# Mutational analysis of a minibinder against an ABC system middle component

The target was the middle component of a three-component ABC system from the Bacillus cereus group.

Target sequence: MNLWNQRPTEVENLLNHAFLGRIIRNFVQAYCNERKEAVPYELLFVFLPLVLQEYYRNALPKTTKTSMHIWLQANPQLKMGFAGKNKDLIPFIRETIIFLMNRGLLAMELDGKIKLGNKGFKRKKLTNTTEVEDCIKKAKFIGKWFAKTGTTNTIFVIWGIRP

Starting binder sequence: MISDDEIEEARDKIYEEAEEELEKYGKEKGIPPLTVAQYIMAVDFVLEDQDLTLEEKEEITKLLIKEFKKQK

A model of the two together, with the target as the first chain:
Amino acid sequence: MNLWNQRPTEVENLLNHAFLGRIIRNFVQAYCNERKEAVPYELLFVFLPLVLQEYYRNALPKTTKTSMHIWLQANPQLKMGFAGKNKDLIPFIRETIIFLMNRGLLAMELDGKIKLGNKGFKRKKLTNTTEVEDCIKKAKFIGKWFAKTGTTNTIFVIWGIRP
Amino acid sequence: MISDDEIEEARDKIYEEAEEELEKYGKEKGIPPLTVAQYIMAVDFVLEDQDLTLEEKEEITKLLIKEFKKQK
Repeated sequence: MNLWNQRPTEVENLLNHAFLGRIIRNFVQAYCNERKEAVPYELLFVFLPLVLQEYYRNALPKTTKTSMHIWLQANPQLKMGFAGKNKDLIPFIRETIIFLMNRGLLAMELDGKIKLGNKGFKRKKLTNTTEVEDCIKKAKFIGKWFAKTGTTNTIFVIWGIRP
Repeated sequence: MISDDEIEEARDKIYEEAEEELEKYGKEKGIPPLTVAQYIMAVDFVLEDQDLTLEEKEEITKLLIKEFKKQK
């Protein structure tokens, strides 16, 4: 029996949206701070495995000054299966973005790009877990790193992802 | 005549009681800190929802705690 079938759907959705929401918002904040532009909508769908999976988190470079292109050439195994992992997350990400917008935590520009909304999370400090703190730290890192790397198309080419 | 300050105080009280209960129960039962944090984040997310009444927020928070206590 799948253990997920033992939870009420509303509770499972809240857990997913609350956690992913903090990760996505931290990515957006860091990207916008670095690039001074709203986030192209598509980029929200291609970073989460880098944060959520320890395999990727532990492989990230120590500084955003590292060229993503050069780093990935040195670590080509990280491209394997990356697009599929992102595809699996699409429905969760889409729902999370909607919930963040409904709470004023994100906003969409007329061109469809995503920026911070008027509201922020009231509870900024979370207690008693280094993994959540690491995920949030890495979301900020990746937001800045993507912003420094270039256009959405450049990032897709680097990772071998079709637009 | 419930003011915005009174609504915020009620939400803060619900959060504080839920956080304390989740952390205490999680520690007593050895529930992973990540799981405890996930439920605390969900409570915070519910309490800041602009489309829910205070009664609905309290009700959903109780559901989250009940579901959390099914953890082993």

All structures and outcomes below were computed with a structural model and have not been verified by measurement.

## 1. Gln38→Glu + Leu64→Pro

Gln38, in binder helix 2, grazed target Leu15, and Leu64, in helix 3, rested against target Val11. Weaker binding was computed for this mutant, and the starting design remained the incumbent. No reliable complex emerged. Proline may have disrupted helix 3, or glutamate may have been unsuited to a nonpolar neighbour.

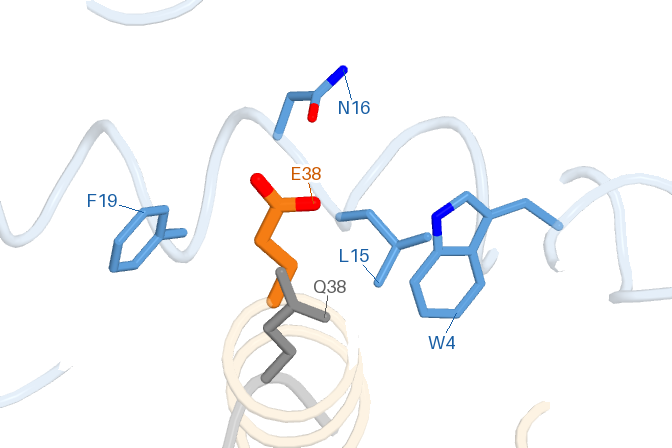
Gln38→Glu near target Trp4, Leu15, Asn16 and Phe19, with the old side chain gray, the new one orange and target residues blue. Dashes in these pictures mark polar contacts in a single prediction; the text counts only contacts that most of the models share.

## 2. Gln71→Val

Gln71, in the binder's C-terminal tail, brushed target Arg7. The predicted consequence was preserved binding, and the mutation was not retained. Valine made no lasting target contact, while binder Asp44 gained a hydrogen bond to the backbone of target Arg123. The glutamine had apparently contributed little.

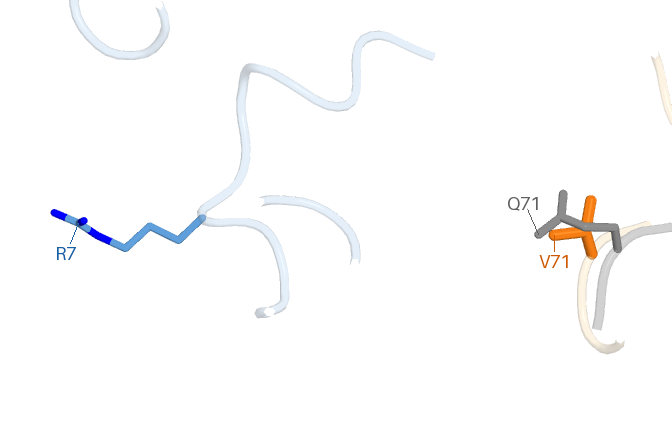
Gln71→Val beside target Arg7.

## 3. Asp12→Glu + Pro33→Ser

Asp12, in binder helix 1, formed a salt bridge with target Arg123, and Pro33, in helix 2, lay against target Thr129. Binding probably persisted unchanged, so the incumbent stayed. The longer Glu12 paired with both target Lys122 and Arg123, whereas Ser33 lost touch with the target. The effects may have been small or may have cancelled.

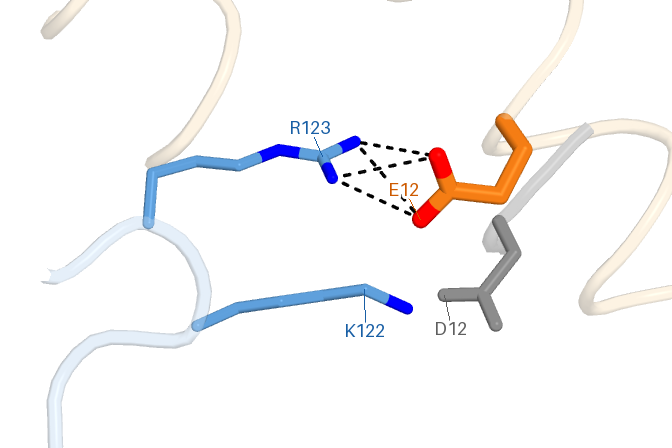
Asp12→Glu with target Lys122 and Arg123.

## 4. Tyr15→Gln + Glu48→Tyr

Tyr15, in binder helix 1, leaned on target Arg123, and Glu48, in helix 2, on target Lys122. According to the model, the pair likely diminished binding, and it was discarded. The binder's placement became uncertain. Losing either an aromatic ring or a negative charge beside this basic loop could have been responsible.

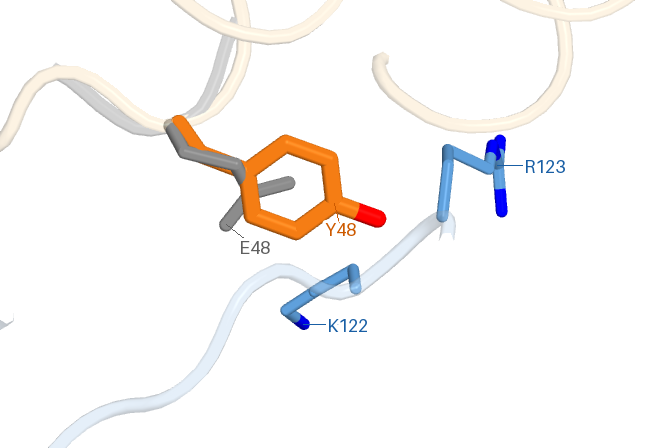
Glu48→Tyr near target Lys122 and Arg123, with the mutant laid onto the earlier design's pose.

## 5. Phe45→Ile

Phe45, in binder helix 2, sat among target His17, Ala18, Phe99, Arg103 and Phe121, with a backbone hydrogen bond to Arg103. Following the mutation, the binder was expected to bind more weakly, and the incumbent was kept. The model found no dependable binding mode. In this background, the smaller isoleucine may have filled the pocket too loosely to anchor the binder.

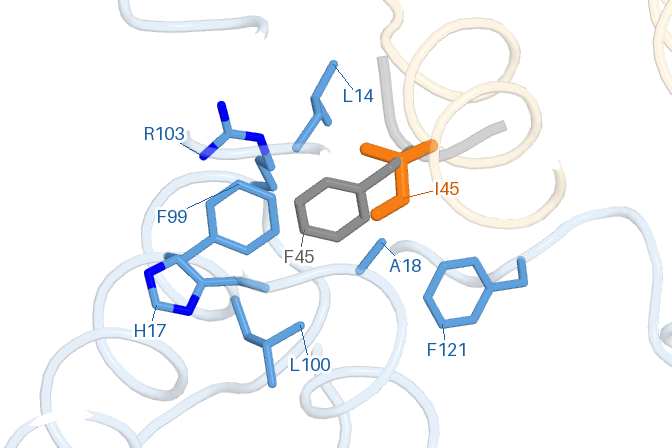
Phe45→Ile among target Leu14, His17, Ala18, Phe99, Arg103 and Phe121.

## 6. Gln71→Glu

The binder's tail residue Gln71 made only glancing contact with target Arg7. Much tighter binding was computed, and this mutant became the incumbent. Glu71 formed a salt bridge with Arg7. Binder Asp44 gained a hydrogen bond to the target Arg123 backbone, and binder Leu64 left target Val11. That hydrogen bond had also appeared with valine at position 71, without benefit, so the new charge pair was the likelier cause.

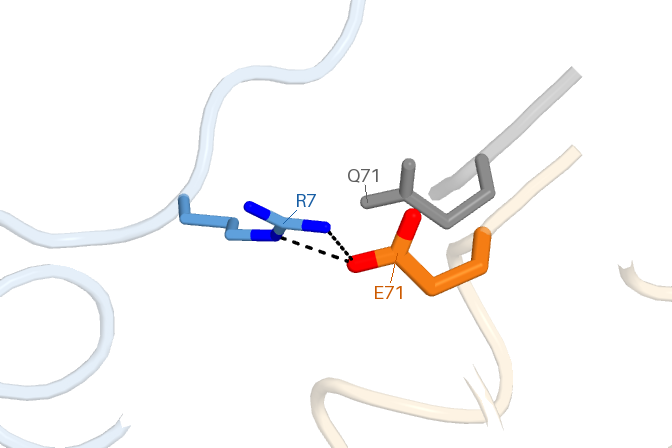
Gln71→Glu beside target Arg7.

## 7. Asp44→Ser

Asp44, in binder helix 2, formed a salt bridge with target Arg22 and a hydrogen bond to the backbone of target Arg123. The modelled consequence was greatly weakened binding, and the mutation was rejected. The complex was no longer well defined. Short, neutral serine presumably could not replace a carboxylate between these arginines.

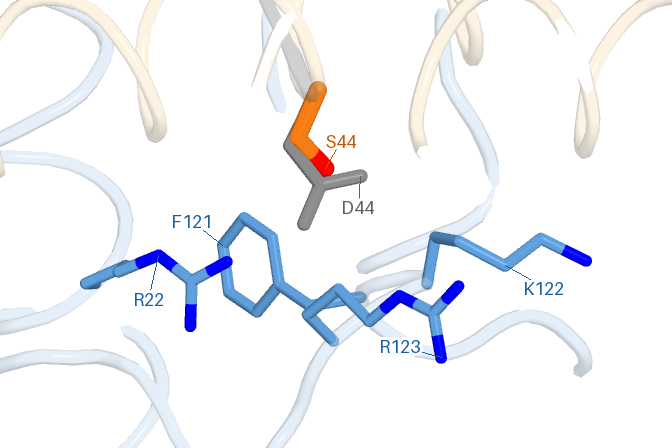
Asp44→Ser near target Arg22, Phe121, Lys122 and Arg123, with the mutant laid onto the earlier design's pose.

## 8. Asp44→Ser + Glu48→Asp

In binder helix 2, Asp44 engaged target Arg22 and Arg123, while Glu48 skimmed target Arg103 and Lys122. Binding probably deteriorated sharply, and neither mutation was kept. The model could not settle on a placement. Ser44 alone had behaved similarly, so little could be concluded about shortening the acid at position 48.

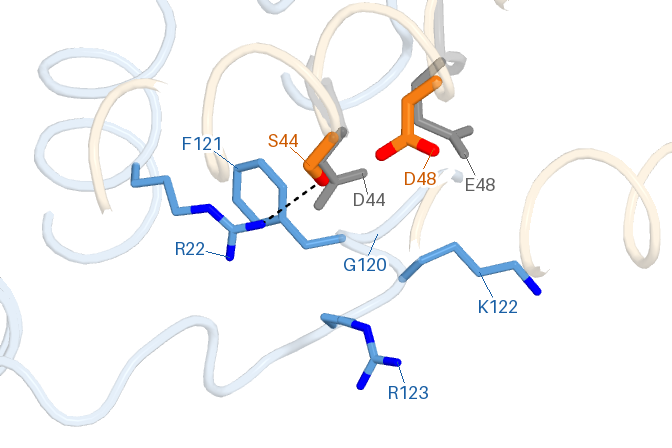
Asp44→Ser + Glu48→Asp near target Arg22, Phe121, Lys122 and Arg123.

## 9. Asp12→Phe + Phe45→Pro

Binder Asp12 was salt-bridged to target Lys122 in the incumbent, and binder Phe45 occupied the pocket by target Phe99 and Phe121. The model indicated that binding was likely much diminished, and the mutant was dropped. No credible complex was obtained. Proline could have distorted helix 2 and vacated the pocket, but the lost charge at position 12 may also have mattered.

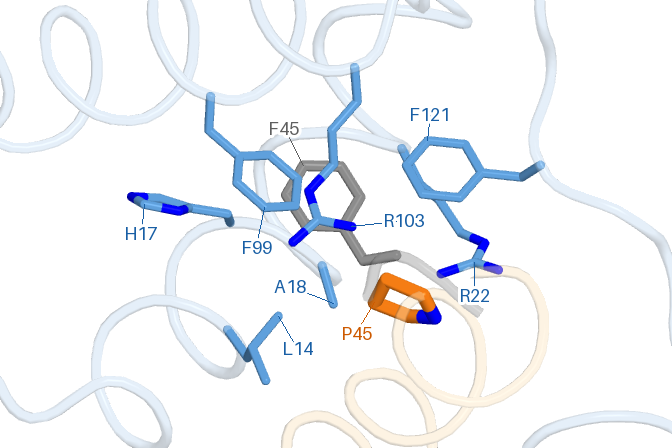
Phe45→Pro among target Leu14, His17, Ala18, Phe99, Arg103 and Phe121.

## 10. Glu67→Met

Glu67, in binder helix 3, lay against target Pro8 and Val11. After the mutation, the binder was predicted to bind far more weakly, leaving the incumbent in place. Met67 reached only Pro8. Binder Asp49 stopped resting on target Arg103, and binder Gln50 gained a hydrogen bond to the target Asn102 backbone. These shifts did not readily explain so large an effect.

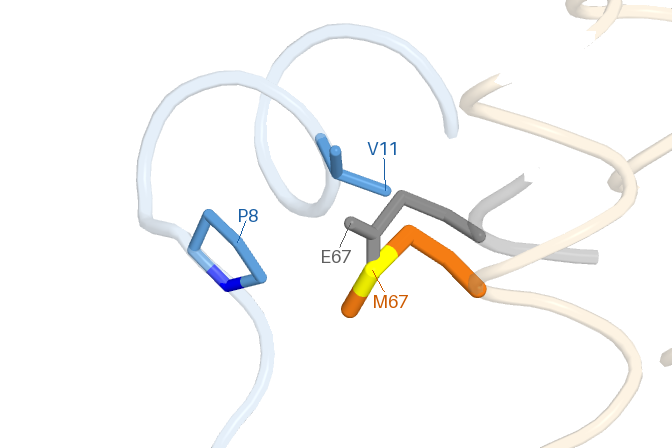
Glu67→Met with target Pro8 and Val11.

## 11. Glu16→Ala + Leu64→Phe

Glu16, in binder helix 1, formed a salt bridge with target Arg123, and Leu64, in helix 3, now contacted target Leu14. Much weaker binding was computed, and the pair was set aside. The binder's position was unresolved. Alanine removed a charge partner and phenylalanine may have crowded the interface, but neither was tested alone.

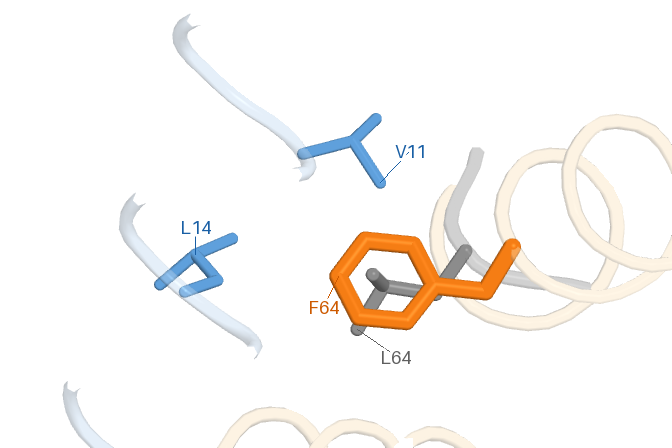
Leu64→Phe with target Val11 and Leu14.

## 12. Pro33→Phe

Pro33, at the start of binder helix 2, made slight contact with target Thr129. The expected consequence was severely weakened binding, and proline was retained. The model gave no trustworthy arrangement. Because serine had been tolerated in an earlier double mutant, the ring's bulk was a likelier cause than the loss of proline itself.

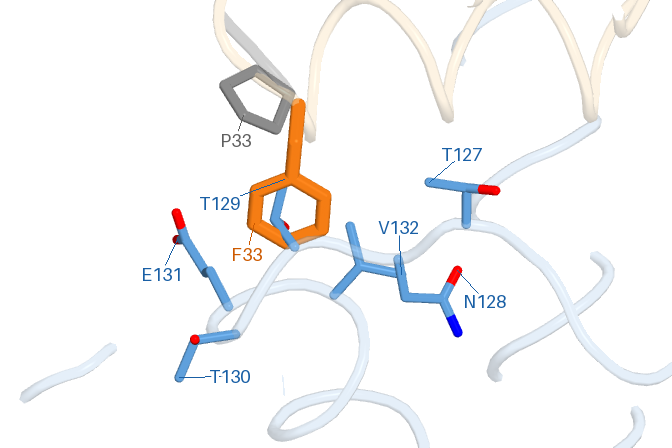
Pro33→Phe near target Thr127 through Val132, with the mutant laid onto the earlier design's pose.

## 13. Glu23→His

Glu23, in binder helix 1, was hydrogen-bonded to target Thr127. For this mutant, binding probably deteriorated, and the incumbent stood. His23 touched Thr127 without hydrogen bonding, and binder Asp44 lost its bond to the target Arg123 backbone. The flexible carboxylate seemed a better partner for threonine than the imidazole ring.

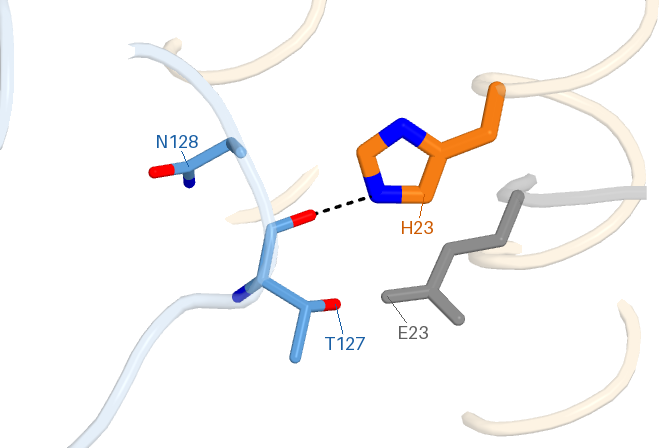
Glu23→His near target Thr127 and Asn128.

## 14. Tyr15→Phe + Glu28→Lys

In binder helix 1, Tyr15 rested on target Arg123, while Glu28 had no persistent target contact. By the model's account, the pair likely reduced binding, and it was not adopted. Phe15 still lay on Arg123 and Lys28 remained clear of the target, so the contacts offered no explanation. The missing hydroxyl or a charge reversal facing a basic target surface might have contributed.

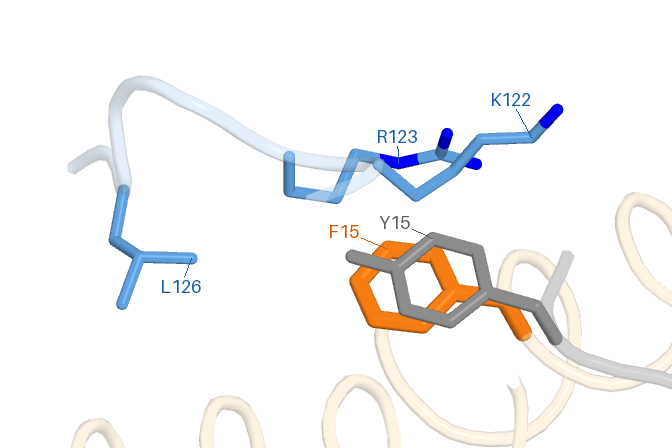
Tyr15→Phe near target Lys122, Arg123 and Leu126.

## 15. Ala37→Tyr

Ala37, in binder helix 2, lightly touched target Val132. With tyrosine there, the binder was predicted to bind much more weakly, and alanine was kept. No convincing bound structure resulted. The position probably lacked room for an aromatic ring.

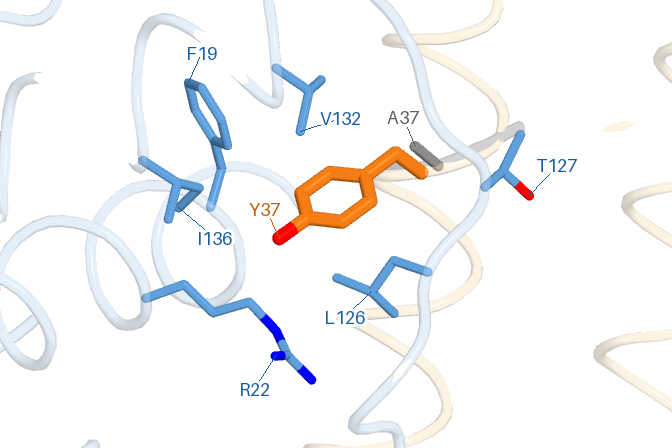
Ala37→Tyr near target Phe19, Arg22, Leu126, Val132 and Ile136.

## 16. Pro33→Asp

Binder Pro33 sat at the edge of the interface, grazing target Thr129. Far weaker binding was computed, and the incumbent was unchanged. The docking was again indeterminate. A negative charge may have been unfavourable near target Glu131. Together with the serine and phenylalanine results, this suggested a preference for a small, neutral residue.

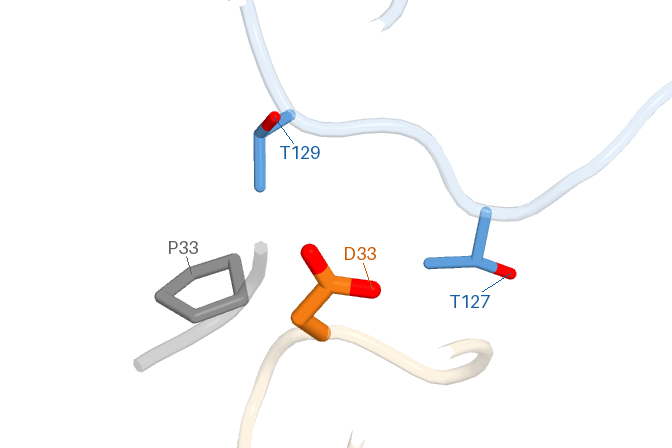
Pro33→Asp near target Thr127 and Thr129, with the mutant laid onto the earlier design's pose.

## 17. Gln38→Met + Phe45→Ile

In binder helix 2, Gln38 brushed target Arg7 and Leu15, and Phe45 filled the pocket lined by target His17, Ala18, Phe99, Arg103 and Phe121. The predicted consequence was greatly strengthened binding, and this mutant, still carrying Glu71, became the incumbent.

Met38 settled against target Leu15 and Phe19. Ile45 contacted target Leu14, Ala18, Phe99 and Phe121 and kept the backbone hydrogen bond to Arg103. Binder Leu34 gained contact with target Phe19, and binder Leu64 returned to target Val11. Binder Ala42 left target Leu15, and binder Asp44 lost its hydrogen bond to the target Arg123 backbone.

Methionine plausibly suited this hydrophobic patch better than polar glutamine. However, it was not tested alone, and Ile45 had been unfavourable in a background lacking both Met38 and Glu71, so the gain could be assigned only to the combination.

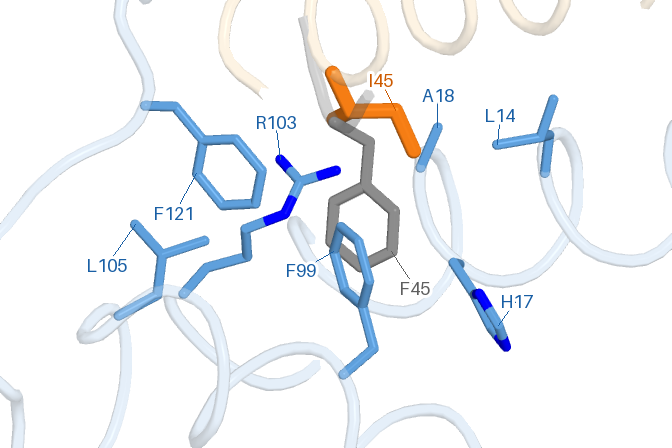
Phe45→Ile among target Leu14, His17, Ala18, Phe99, Arg103 and Phe121.

## 18. Asp44→Ser

In the new incumbent, binder Asp44 formed salt bridges with target Arg22 and Arg123. Binding probably deteriorated with serine, and aspartate was retained. Ser44 still touched Arg123, but the salt bridges were gone and binder Ile45 left target Phe121. Binder Glu23 regained its hydrogen bond to target Thr127, and binder Leu34 reached target Glu131. The penalty was milder than before, perhaps because the remodelled hydrophobic face held the binder in place.

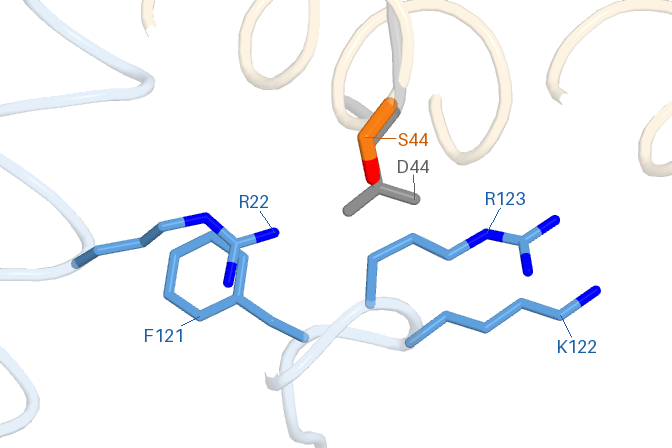
Asp44→Ser near target Arg22, Phe121, Lys122 and Arg123.

## Final design and target preferences

The best design carried Gln38→Met + Phe45→Ile + Gln71→Glu. It had a confidently modelled interface and was predicted to bind far more strongly than the starting design.

Final binder sequence: MISDDEIEEARDKIYEEAEEELEKYGKEKGIPPLTVAMYIMAVDIVLEDQDLTLEEKEEITKLLIKEFKKEK

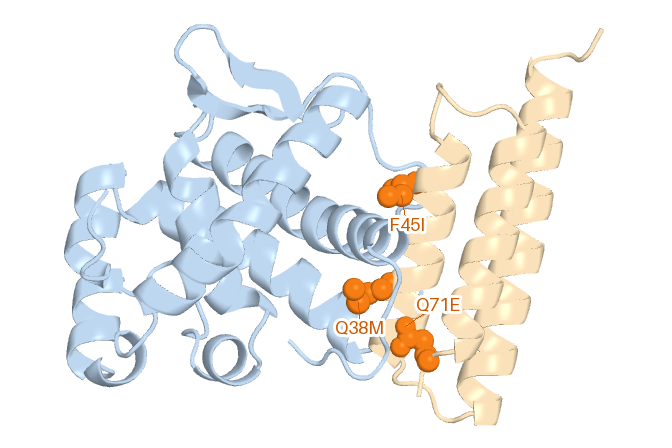
The whole final complex, with the target pale blue, the binder pale orange and the side chains that differ from the start as orange spheres.

The predictions favoured a hydrophobic centre on binder helix 2. Leu34, Met38, Tyr39, Met41, Ala42 and Val46 together covered target Val11, Leu14, Leu15, Phe19, Leu126 and Val132, supported by Leu64 from helix 3. Position 45 placed a nonpolar side chain against target Phe99 and Phe121, with isoleucine succeeding only alongside Met38 and Glu71.

Around this centre, the predictions favoured acidic binder residues facing basic target residues. The clearest evidence was for Asp44 against target Arg22 and Arg123, and Glu71 against target Arg7. Binder Glu8 and Asp12 also paired with the target's Lys122–Arg123 loop, and binder Asp49 with target Arg103. Glutamate was preferred to histidine at binder position 23 and to methionine at 67.

The predictions disfavoured removing the charge at binder position 44, adding bulk at 33 or 37, and placing an acid at 33. Mutants with proline inside helix 2 or 3, or with Tyr15 replaced, also fared poorly, although each carried a second mutation.